# Tuning a minibinder against a CopG family transcriptional regulator

The target was a CopG family transcriptional regulator from a Candidatus Bathyarchaeota archaeon.

Target sequence: MAHSLTELMFEVEKAEPARVLSETRTIRLEGDILLKLEELANQENVSISFIINKALRRHVEWEIYAEKFGFMMAFTSKMRRIFESLTDAEARELGSQSAENEYSEFINFWFKKIDFDTTVKALELLGSEYARSFKFEHSFDGSMHTIIFKHDRGPRTSAYYAEMAKVLFNRLNLKVDTVESDQQVTITVRN

Starting minibinder sequence: SDAEFVLFFYQFLQKNIRKNGPKSGFTERTALEIALRAAKNMFSDDDEDGRELIRDLRRELRR

Folding the sequences together gives this model.
Amino acid sequence: MAHSLTELMFEVEKAEPARVLSETRTIRLEGDILLKLEELANQENVSISFIINKALRRHVEWEIYAEKFGFMMAFTSKMRRIFESLTDAEARELGSQSAENEYSEFINFWFKKIDFDTTVKALELLGSEYARSFKFEHSFDGSMHTIIFKHDRGPRTSAYYAEMAKVLFNRLNLKVDTVESDQQVTITVRN
Amino acid sequence: SDAEFVLFFYQFLQKNIRKNGPKSGFTERTALEIALRAAKNMFSDDDEDGRELIRDLRRELRR
């Protein structure tokens, strides 16, 4: 556990591998899988190599840790029904607990430190890249950060995200305000 | 199955209670109440595994 995948990736980027950037290996793919990969590459107008590397990166960076971060995996229709059954207070409590436990563990596992930049990057990864829990937007106007989570799961999900964000940023001694709607949370963070 | 997913969520709440102890905003009773409410929301009347889970959760709540 002393050497995380995040540390290894960070060192590779910093060290600029002058001699080794990528390598070619021959593998045998099952024919039905290859056909699906070719269809996907065509639909997305990218190379099959891009599709394969994206899938493998997601696997080695995220999916092999799924058991550890299981509740934070990509939301399904079943999670929507779970949130619909919660009270507002229960959703906010779950958000607080996720911030203190699962999100903190994720940030520390991935980045080895917890600060504003690592917190925002972790939210981006969860929103758009790996867990796909929400659509993520972030902007900075020179003094205030605006972060937006967009989802399709209703006001208790927004309550969950709002409380989660408040806990994450408040522990960094930052001023945090949230605005909730049925399908969106807007988070503003300033010193 | 839906029953397995509700059990997964219930076990997640139990893990939270064990990890945080007195600081958890959930108790074993509230975790059971949440799990039961979710089960009722997700299962049709003809889901035998779902009905059995609901009976088990109700029994635990009566203790």

All structures here were modeled, and every effect on binding is a prediction drawn from them, not a measurement.

## 1. Phe8Ala/Ala38Val

Phe8, in the binder's first helix, had no steady contact with the target, while Ala38, in the second helix, only grazed the target's Ile82 and Ser85. Relative to the starting design, Phe8Ala/Ala38Val was predicted to favor complex formation, and it became the incumbent, the best design so far.

Ala8 made no steady contact either, but Val38 packed against Ile82 and Ser85, and the binder's Asn41 gained a hydrogen bond to Ser85. Valine's extra methyl groups plausibly filled a small gap, although neither change was tested alone.

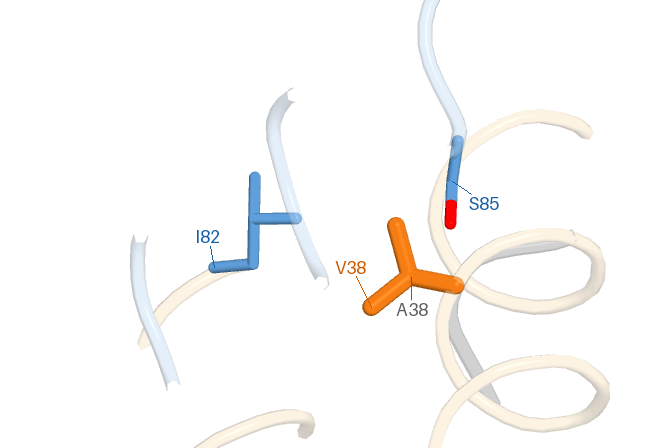
Ala38Val beside the target's Ile82 and Ser85, with the old side chain in gray, the new one in orange and target residues in blue. In every panel, a dashed line is a polar contact in that particular model; some don't hold up in repeat predictions, and the text doesn't count them.

## 2. Phe9Leu

Phe9, in the first helix, lay against the target's Met72, Ile82 and Leu94. With Phe9Leu in place, predicted binding was weaker than for the incumbent.

Leu9 kept only Ile82, while the binder's Ile34 picked up the target's Leu86. Leucine is hydrophobic too, but it probably lacked the reach to span this patch.

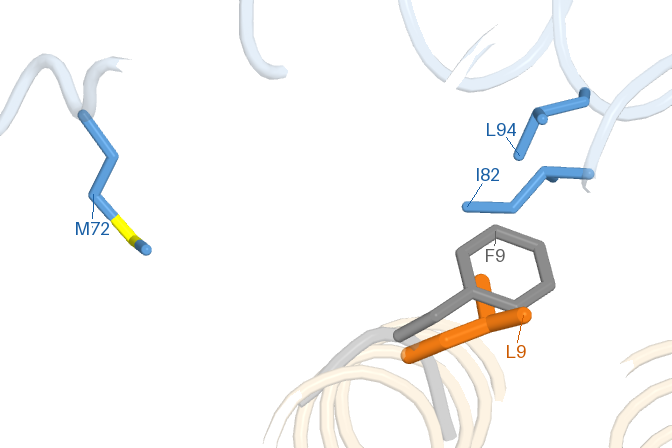
Phe9Leu with the target's Met72, Ile82 and Leu94.

## 3. Phe26Trp

Phe26, in the loop between the binder's helices, rested on the target's Glu93 and Leu94. Should Phe26Trp be adopted, the models suggested, the target would be held more tightly. This variant became the incumbent.

Trp26 kept those partners and added Glu90 and Gln97, though the binder's Gly25 lost its backbone hydrogen bond to Glu93. The broad indole ring likely covered more of Leu94 and the carbon stems of the surrounding polar side chains.

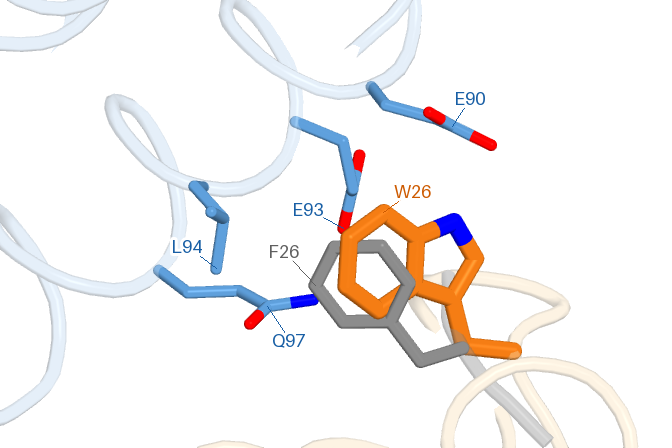
Phe26Trp with the target's Glu90, Glu93, Leu94 and Gln97.

## 4. Phe9Lys

In the new incumbent, Phe9 packed against the target's Ile82 and Leu94. Phe9Lys seemed to strongly disfavor complex formation in the prediction, and was dropped.

No reliable bound arrangement emerged. Burying a charged amine among hydrophobic side chains is costly, which may have compounded the loss of the ring.

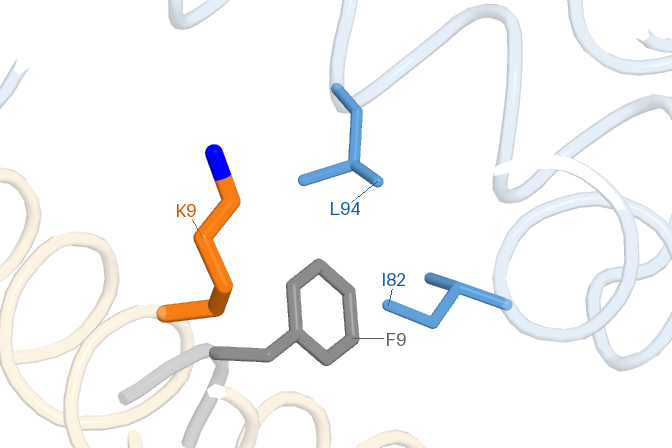
Phe9Lys with the target's Ile82 and Leu94.

## 5. Asn41Gln/Met42Ile

In the second helix, Asn41 formed a backbone hydrogen bond with the target's Arg81 and another hydrogen bond with Ser85, while Met42 leaned on Arg81. With Asn41Gln/Met42Ile, computed binding was weaker than the incumbent's.

Gln41 kept the bond to Arg81 but merely packed against Ser85, and Ile42 still touched Arg81. The longer amide may have overshot its partner, though the branched isoleucine could also have contributed.

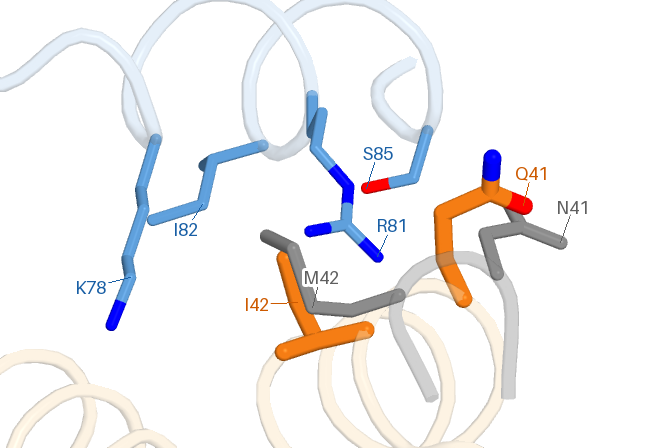
Asn41Gln/Met42Ile with the target's Lys78, Arg81, Ile82 and Ser85.

## 6. Phe5Leu/Trp26Leu

Phe5, early in the first helix, touched the target's Met72, Lys78, Met79 and Ile82, and Trp26 covered Glu90, Glu93, Leu94 and Gln97. Adopting Phe5Leu/Trp26Leu was expected to loosen the hold on the target, so the incumbent stayed.

Leu5 settled against Ala74, Lys78 and Ile82, while Leu26 retained only Glu93. Gains elsewhere, including the return of the Gly25 hydrogen bond, did not compensate. The shrunken loop contact was a plausible cause, but the two changes could not be separated.

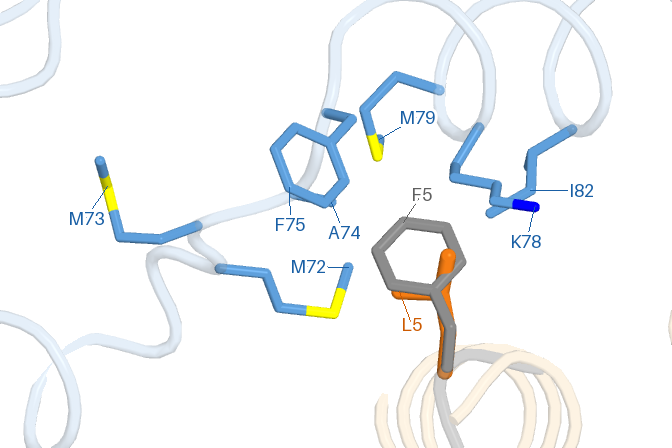
Phe5Leu with nearby target residues, including Met72, Ala74, Lys78, Met79 and Ile82.

## 7. Arg37Glu/Asn41Trp

Arg37, in the second helix, made a salt bridge with the target's Glu90 and a hydrogen bond to the backbone of Ser85. Asn41 bonded to Arg81 and Ser85. Relative to the incumbent, Arg37Glu/Asn41Trp was predicted to disfavor complex formation heavily.

The models gave no trustworthy placement for this binder. Glutamate would put a negative charge near Glu90, and tryptophan would crowd a spot that had held a small amide. Either could have been responsible.

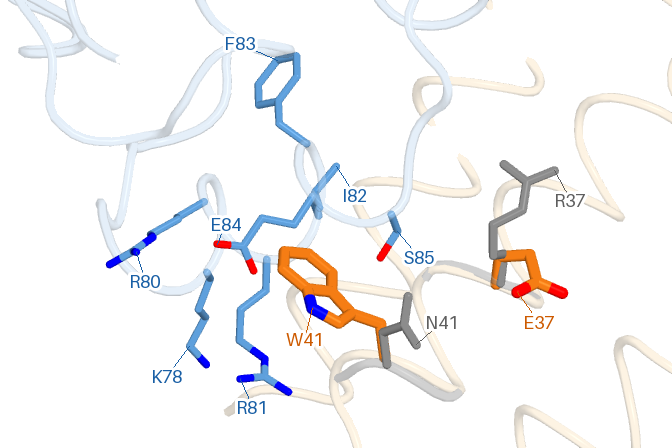
Arg37Glu/Asn41Trp laid onto the earlier design's pose, with target residues including Arg81, Ile82, Glu84 and Ser85.

## 8. Leu13Ile

Leu13, in the first helix, just brushed the target's Leu94. With Leu13Ile in place, predicted binding was about the same, and the incumbent kept its leucine.

Ile13 touched Leu94 just as lightly, and the binder's Asn16 gained a hydrogen bond to the target's Glu102. Equal size and similar hydrophobicity probably made the two isomers interchangeable here.

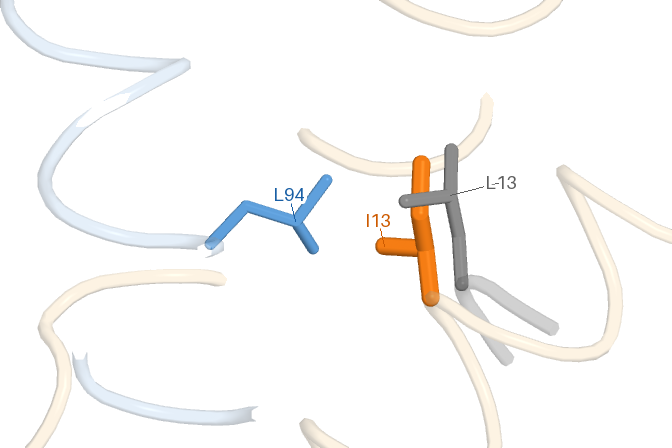
Leu13Ile beside the target's Leu94.

## 9. Ala8Met/Trp26Tyr

Ala8 was now in faint contact with the target's Met72, and Trp26 spanned Glu90, Glu93, Leu94 and Gln97. Were Ala8Met/Trp26Tyr adopted, the modeled grip on the target would be far weaker.

Met8 found no steady partner. Tyr26 hydrogen-bonded to the backbone of Glu90 and Leu94 but packed only against Glu93, and Gly25 regained its bond. These polar contacts may have been a poor trade for the indole's coverage, though the methionine's share was unknown.

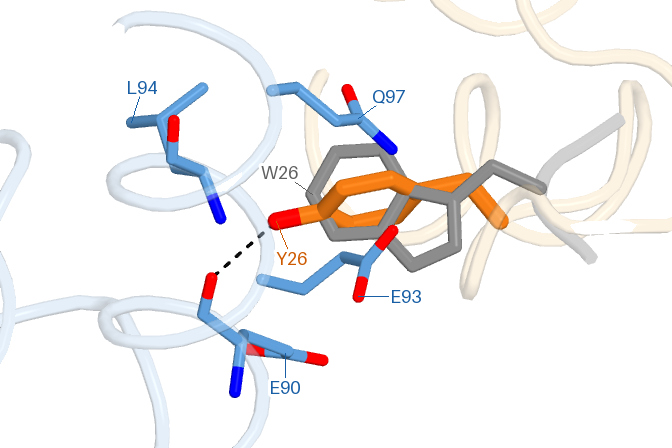
Trp26Tyr with the target's Glu90, Glu93, Leu94 and Gln97.

## 10. Trp26Arg

This variant changed only Trp26, the loop residue lying across the target's Leu94, Gln97, Glu90 and Glu93. Compared with the incumbent, Trp26Arg appeared in the models to strongly disfavor complex formation.

Arg26 made no lasting contact, despite the glutamates on offer. The site seemed to reward a broad nonpolar face more than a complementary charge.

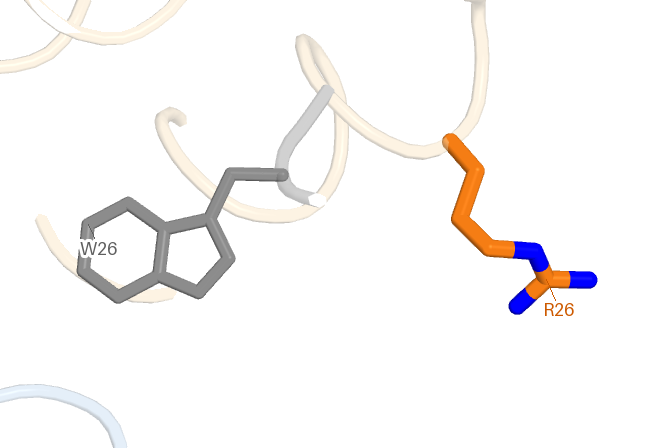
Trp26Arg, with the old binder laid onto the new pose and no target residue near enough to be drawn.

## 11. Phe9Ser

Phe9 still bridged the target's Ile82 and Leu94. With Phe9Ser in place, binding was predicted to be much weaker than the incumbent's.

The binder had no dependable docked position. Small, polar serine would leave the hydrophobic patch uncovered, suggesting that losing the ring was damaging even without adding a charge.

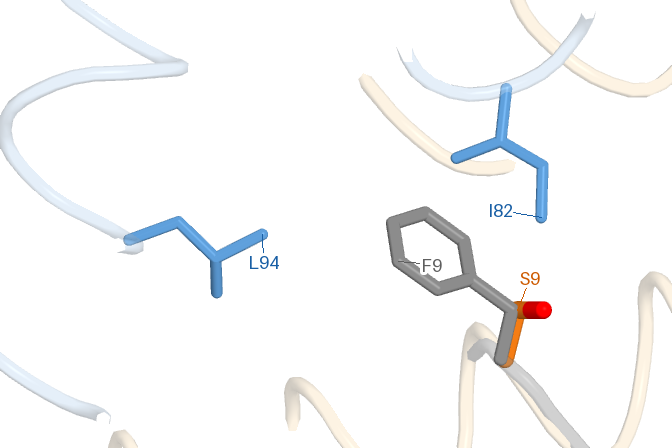
Phe9Ser with the target's Ile82 and Leu94.

## 12. Trp26Ile

Trp26 again started from its contacts with the target's Glu90, Glu93, Leu94 and Gln97. Should Trp26Ile be adopted, the target would be held more weakly, according to the prediction.

Ile26 kept Glu93 and Leu94, the same partners the original phenylalanine had. The binder's Phe5 lost Met79, while Gly25, Ile34 and Asn41 made gains. Hydrophobicity apparently preserved part of the contact but could not replace tryptophan's area.

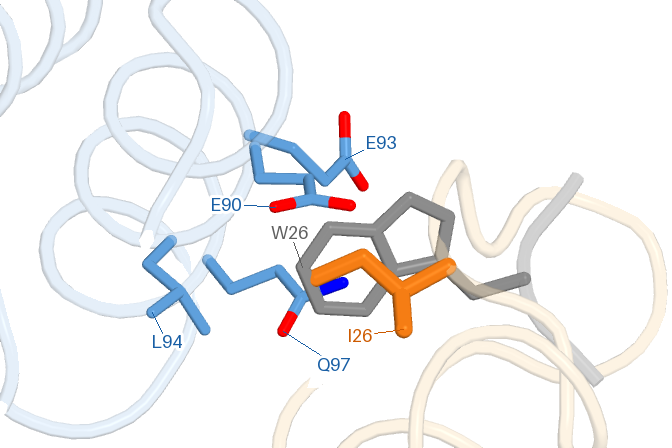
Trp26Ile with the target's Glu90, Glu93, Leu94 and Gln97.

## 13. Leu13Phe

Leu13 sat at the edge of contact with the target's Leu94. Relative to the incumbent, Leu13Phe sharply disfavored complex formation in the models.

No convincing complex was obtained. Since isoleucine had been tolerated, the ring was probably too bulky, either for the interface or for the binder's own core. A light contact need not mean spare room.

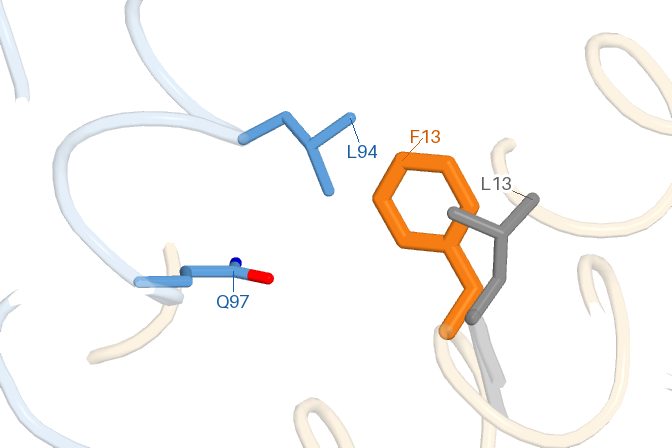
Leu13Phe with the target's Leu94 and Gln97.

## 14. Met42Lys

Met42, in the second helix, lay along the target's Arg81. With Met42Lys in place, expected binding was weaker than for the incumbent.

Lys42 brought a positive charge close to Arg81, and the binder's Asp2 lost its salt bridge to the target's Lys78. Repulsion from this basic stretch was the likely reason.

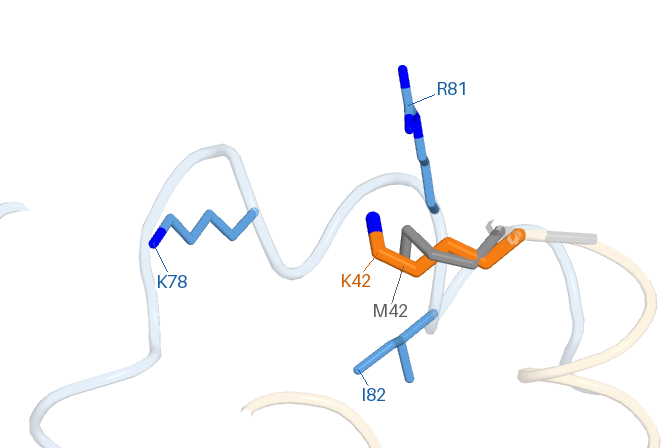
Met42Lys with the target's Lys78, Arg81 and Ile82.

## 15. Phe9His/Met42Trp

Phe9 touched the target's Ile82 and Leu94, and Met42 touched Arg81. Taking up Phe9His/Met42Trp was predicted to weaken the hold on the target, so neither change was kept.

Trp42 spread over Lys78, Arg81 and Ile82 and made a backbone hydrogen bond with Arg81, while His9 reached only Ile82. A smaller, more polar ring at position 9 would fit the earlier losses there, but tryptophan's own effect remained unresolved.

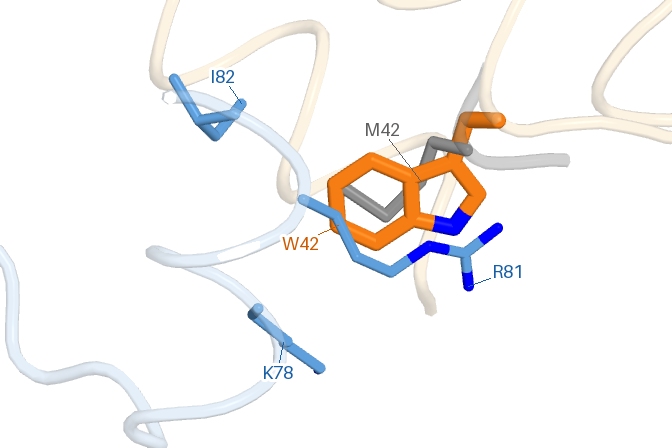
Met42Trp with the target's Lys78, Arg81 and Ile82.

## 16. Ser24His/Trp26Tyr

In the loop, Ser24 skimmed the target's Glu93 and Gln97, close to where Trp26 lay over Glu90, Glu93, Leu94 and Gln97. Against the incumbent, Ser24His/Trp26Tyr was computed to strongly disfavor complex formation.

His24 had no steady contact and Tyr26 touched only Glu93, though the binder's Lys23 gained a salt bridge to the target's Glu100. Both tyrosine variants had now fared poorly, casting suspicion on that change without isolating it.

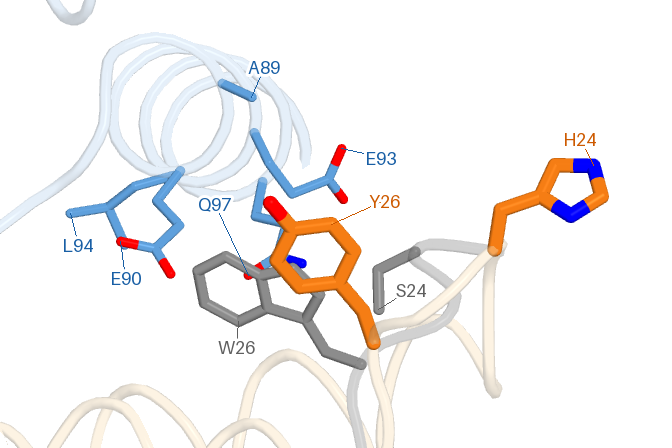
Ser24His/Trp26Tyr with the target's Ala89, Glu90, Glu93, Leu94 and Gln97.

## 17. Phe5Leu/Asn20Met

Phe5 packed against the target's Met72, Lys78, Met79 and Ile82. Asn20, late in the first helix, only grazed Gln97, Glu100 and Asn101. With Phe5Leu/Asn20Met in place, predicted binding was stronger, and this variant became the incumbent.

Leu5 again took up Ala74, Lys78 and Ile82, and Met20 packed along Gln97 and Glu100. The binder's Phe9 regained Met72, Asn16 bonded to Glu102, and Lys23 paired with Glu100. Flexible methionine may have suited the stems of its polar neighbors, but the credit belonged to the pair. The result also pointed toward Trp26Leu as the liability in variant 6.

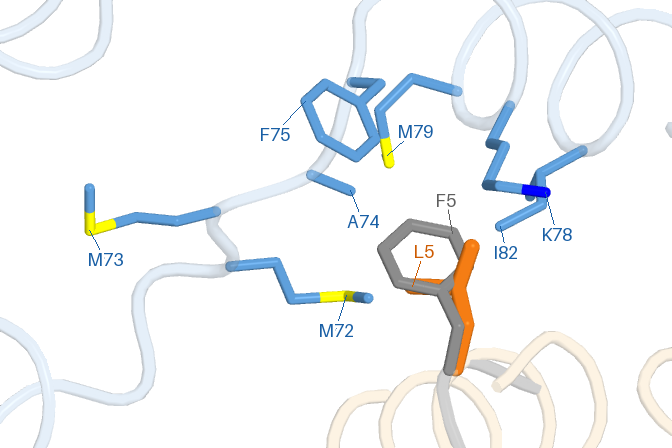
Phe5Leu among target residues including Met72, Ala74, Lys78, Met79 and Ile82.

## 18. Thr30Lys/Met42Leu

Thr30, in the second helix, had no steady target contact. Met42 now packed against the target's Lys78 and Arg81, with a backbone hydrogen bond to Arg81. Should Thr30Lys/Met42Leu be adopted, the target was expected to be held far more weakly, so the incumbent stood.

Lys30 touched Glu90, and Leu42 kept the packing but not the hydrogen bond. Farther away, the binder's Phe12 and Asn16 lost Glu102, and Met20 lost Glu100. The binder may have shifted, but the local contacts did not explain so large a drop.

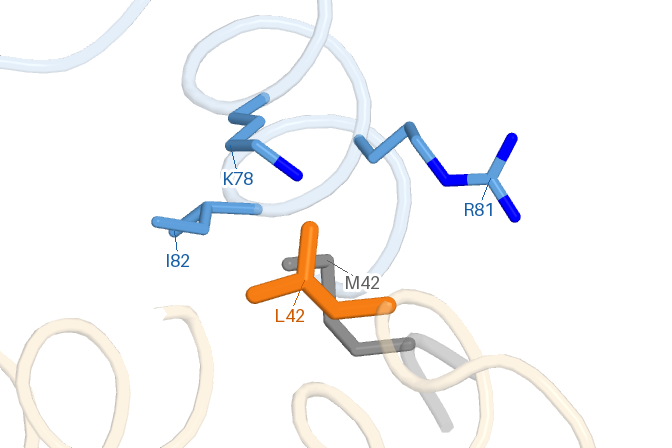
Met42Leu with the target's Lys78, Arg81 and Ile82.

## What the target wants

The best design was variant 17, which carried Phe5Leu, Phe8Ala, Asn20Met, Phe26Trp and Ala38Val. It was predicted to bind far better than the start, with a confidently modeled interface.

Final minibinder sequence: SDAELVLAFYQFLQKNIRKMGPKSGWTERTALEIALRVAKNMFSDDDEDGRELIRDLRRELRR

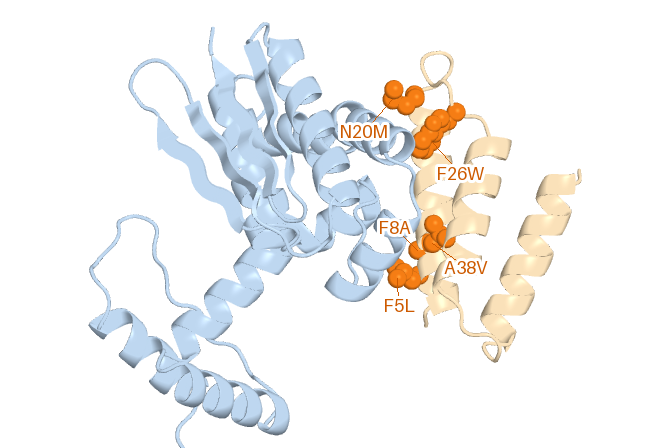
The final complex, with the target in pale blue, the binder in pale orange and side chains that differ from the start as orange spheres.

The predictions favored two aromatic anchors on the binder: phenylalanine at 9, over the target's Met72, Ile82 and Leu94, and tryptophan at 26, across Glu90, Glu93, Leu94 and Gln97. Around them, they favored leucine or isoleucine at 13 and methionine at 42. Leu5, Ala8, Met20 and Val38 were supported only as members of pairs.

Polar contacts framed this core in the final model. The binder's Asp2 met the target's Lys78, while Lys19, Lys23 and Arg37 met Glu105, Glu100 and Glu90, respectively. Asn16 and Asn41 supplied hydrogen bonds. None of these was changed on its own, so their individual worth remained uncertain.

The predictions argued against smaller, polar or charged residues at either anchor, a bulky ring at 13, a positive charge at 42, and replacing Arg37 and Asn41 together with an acid and a large aromatic.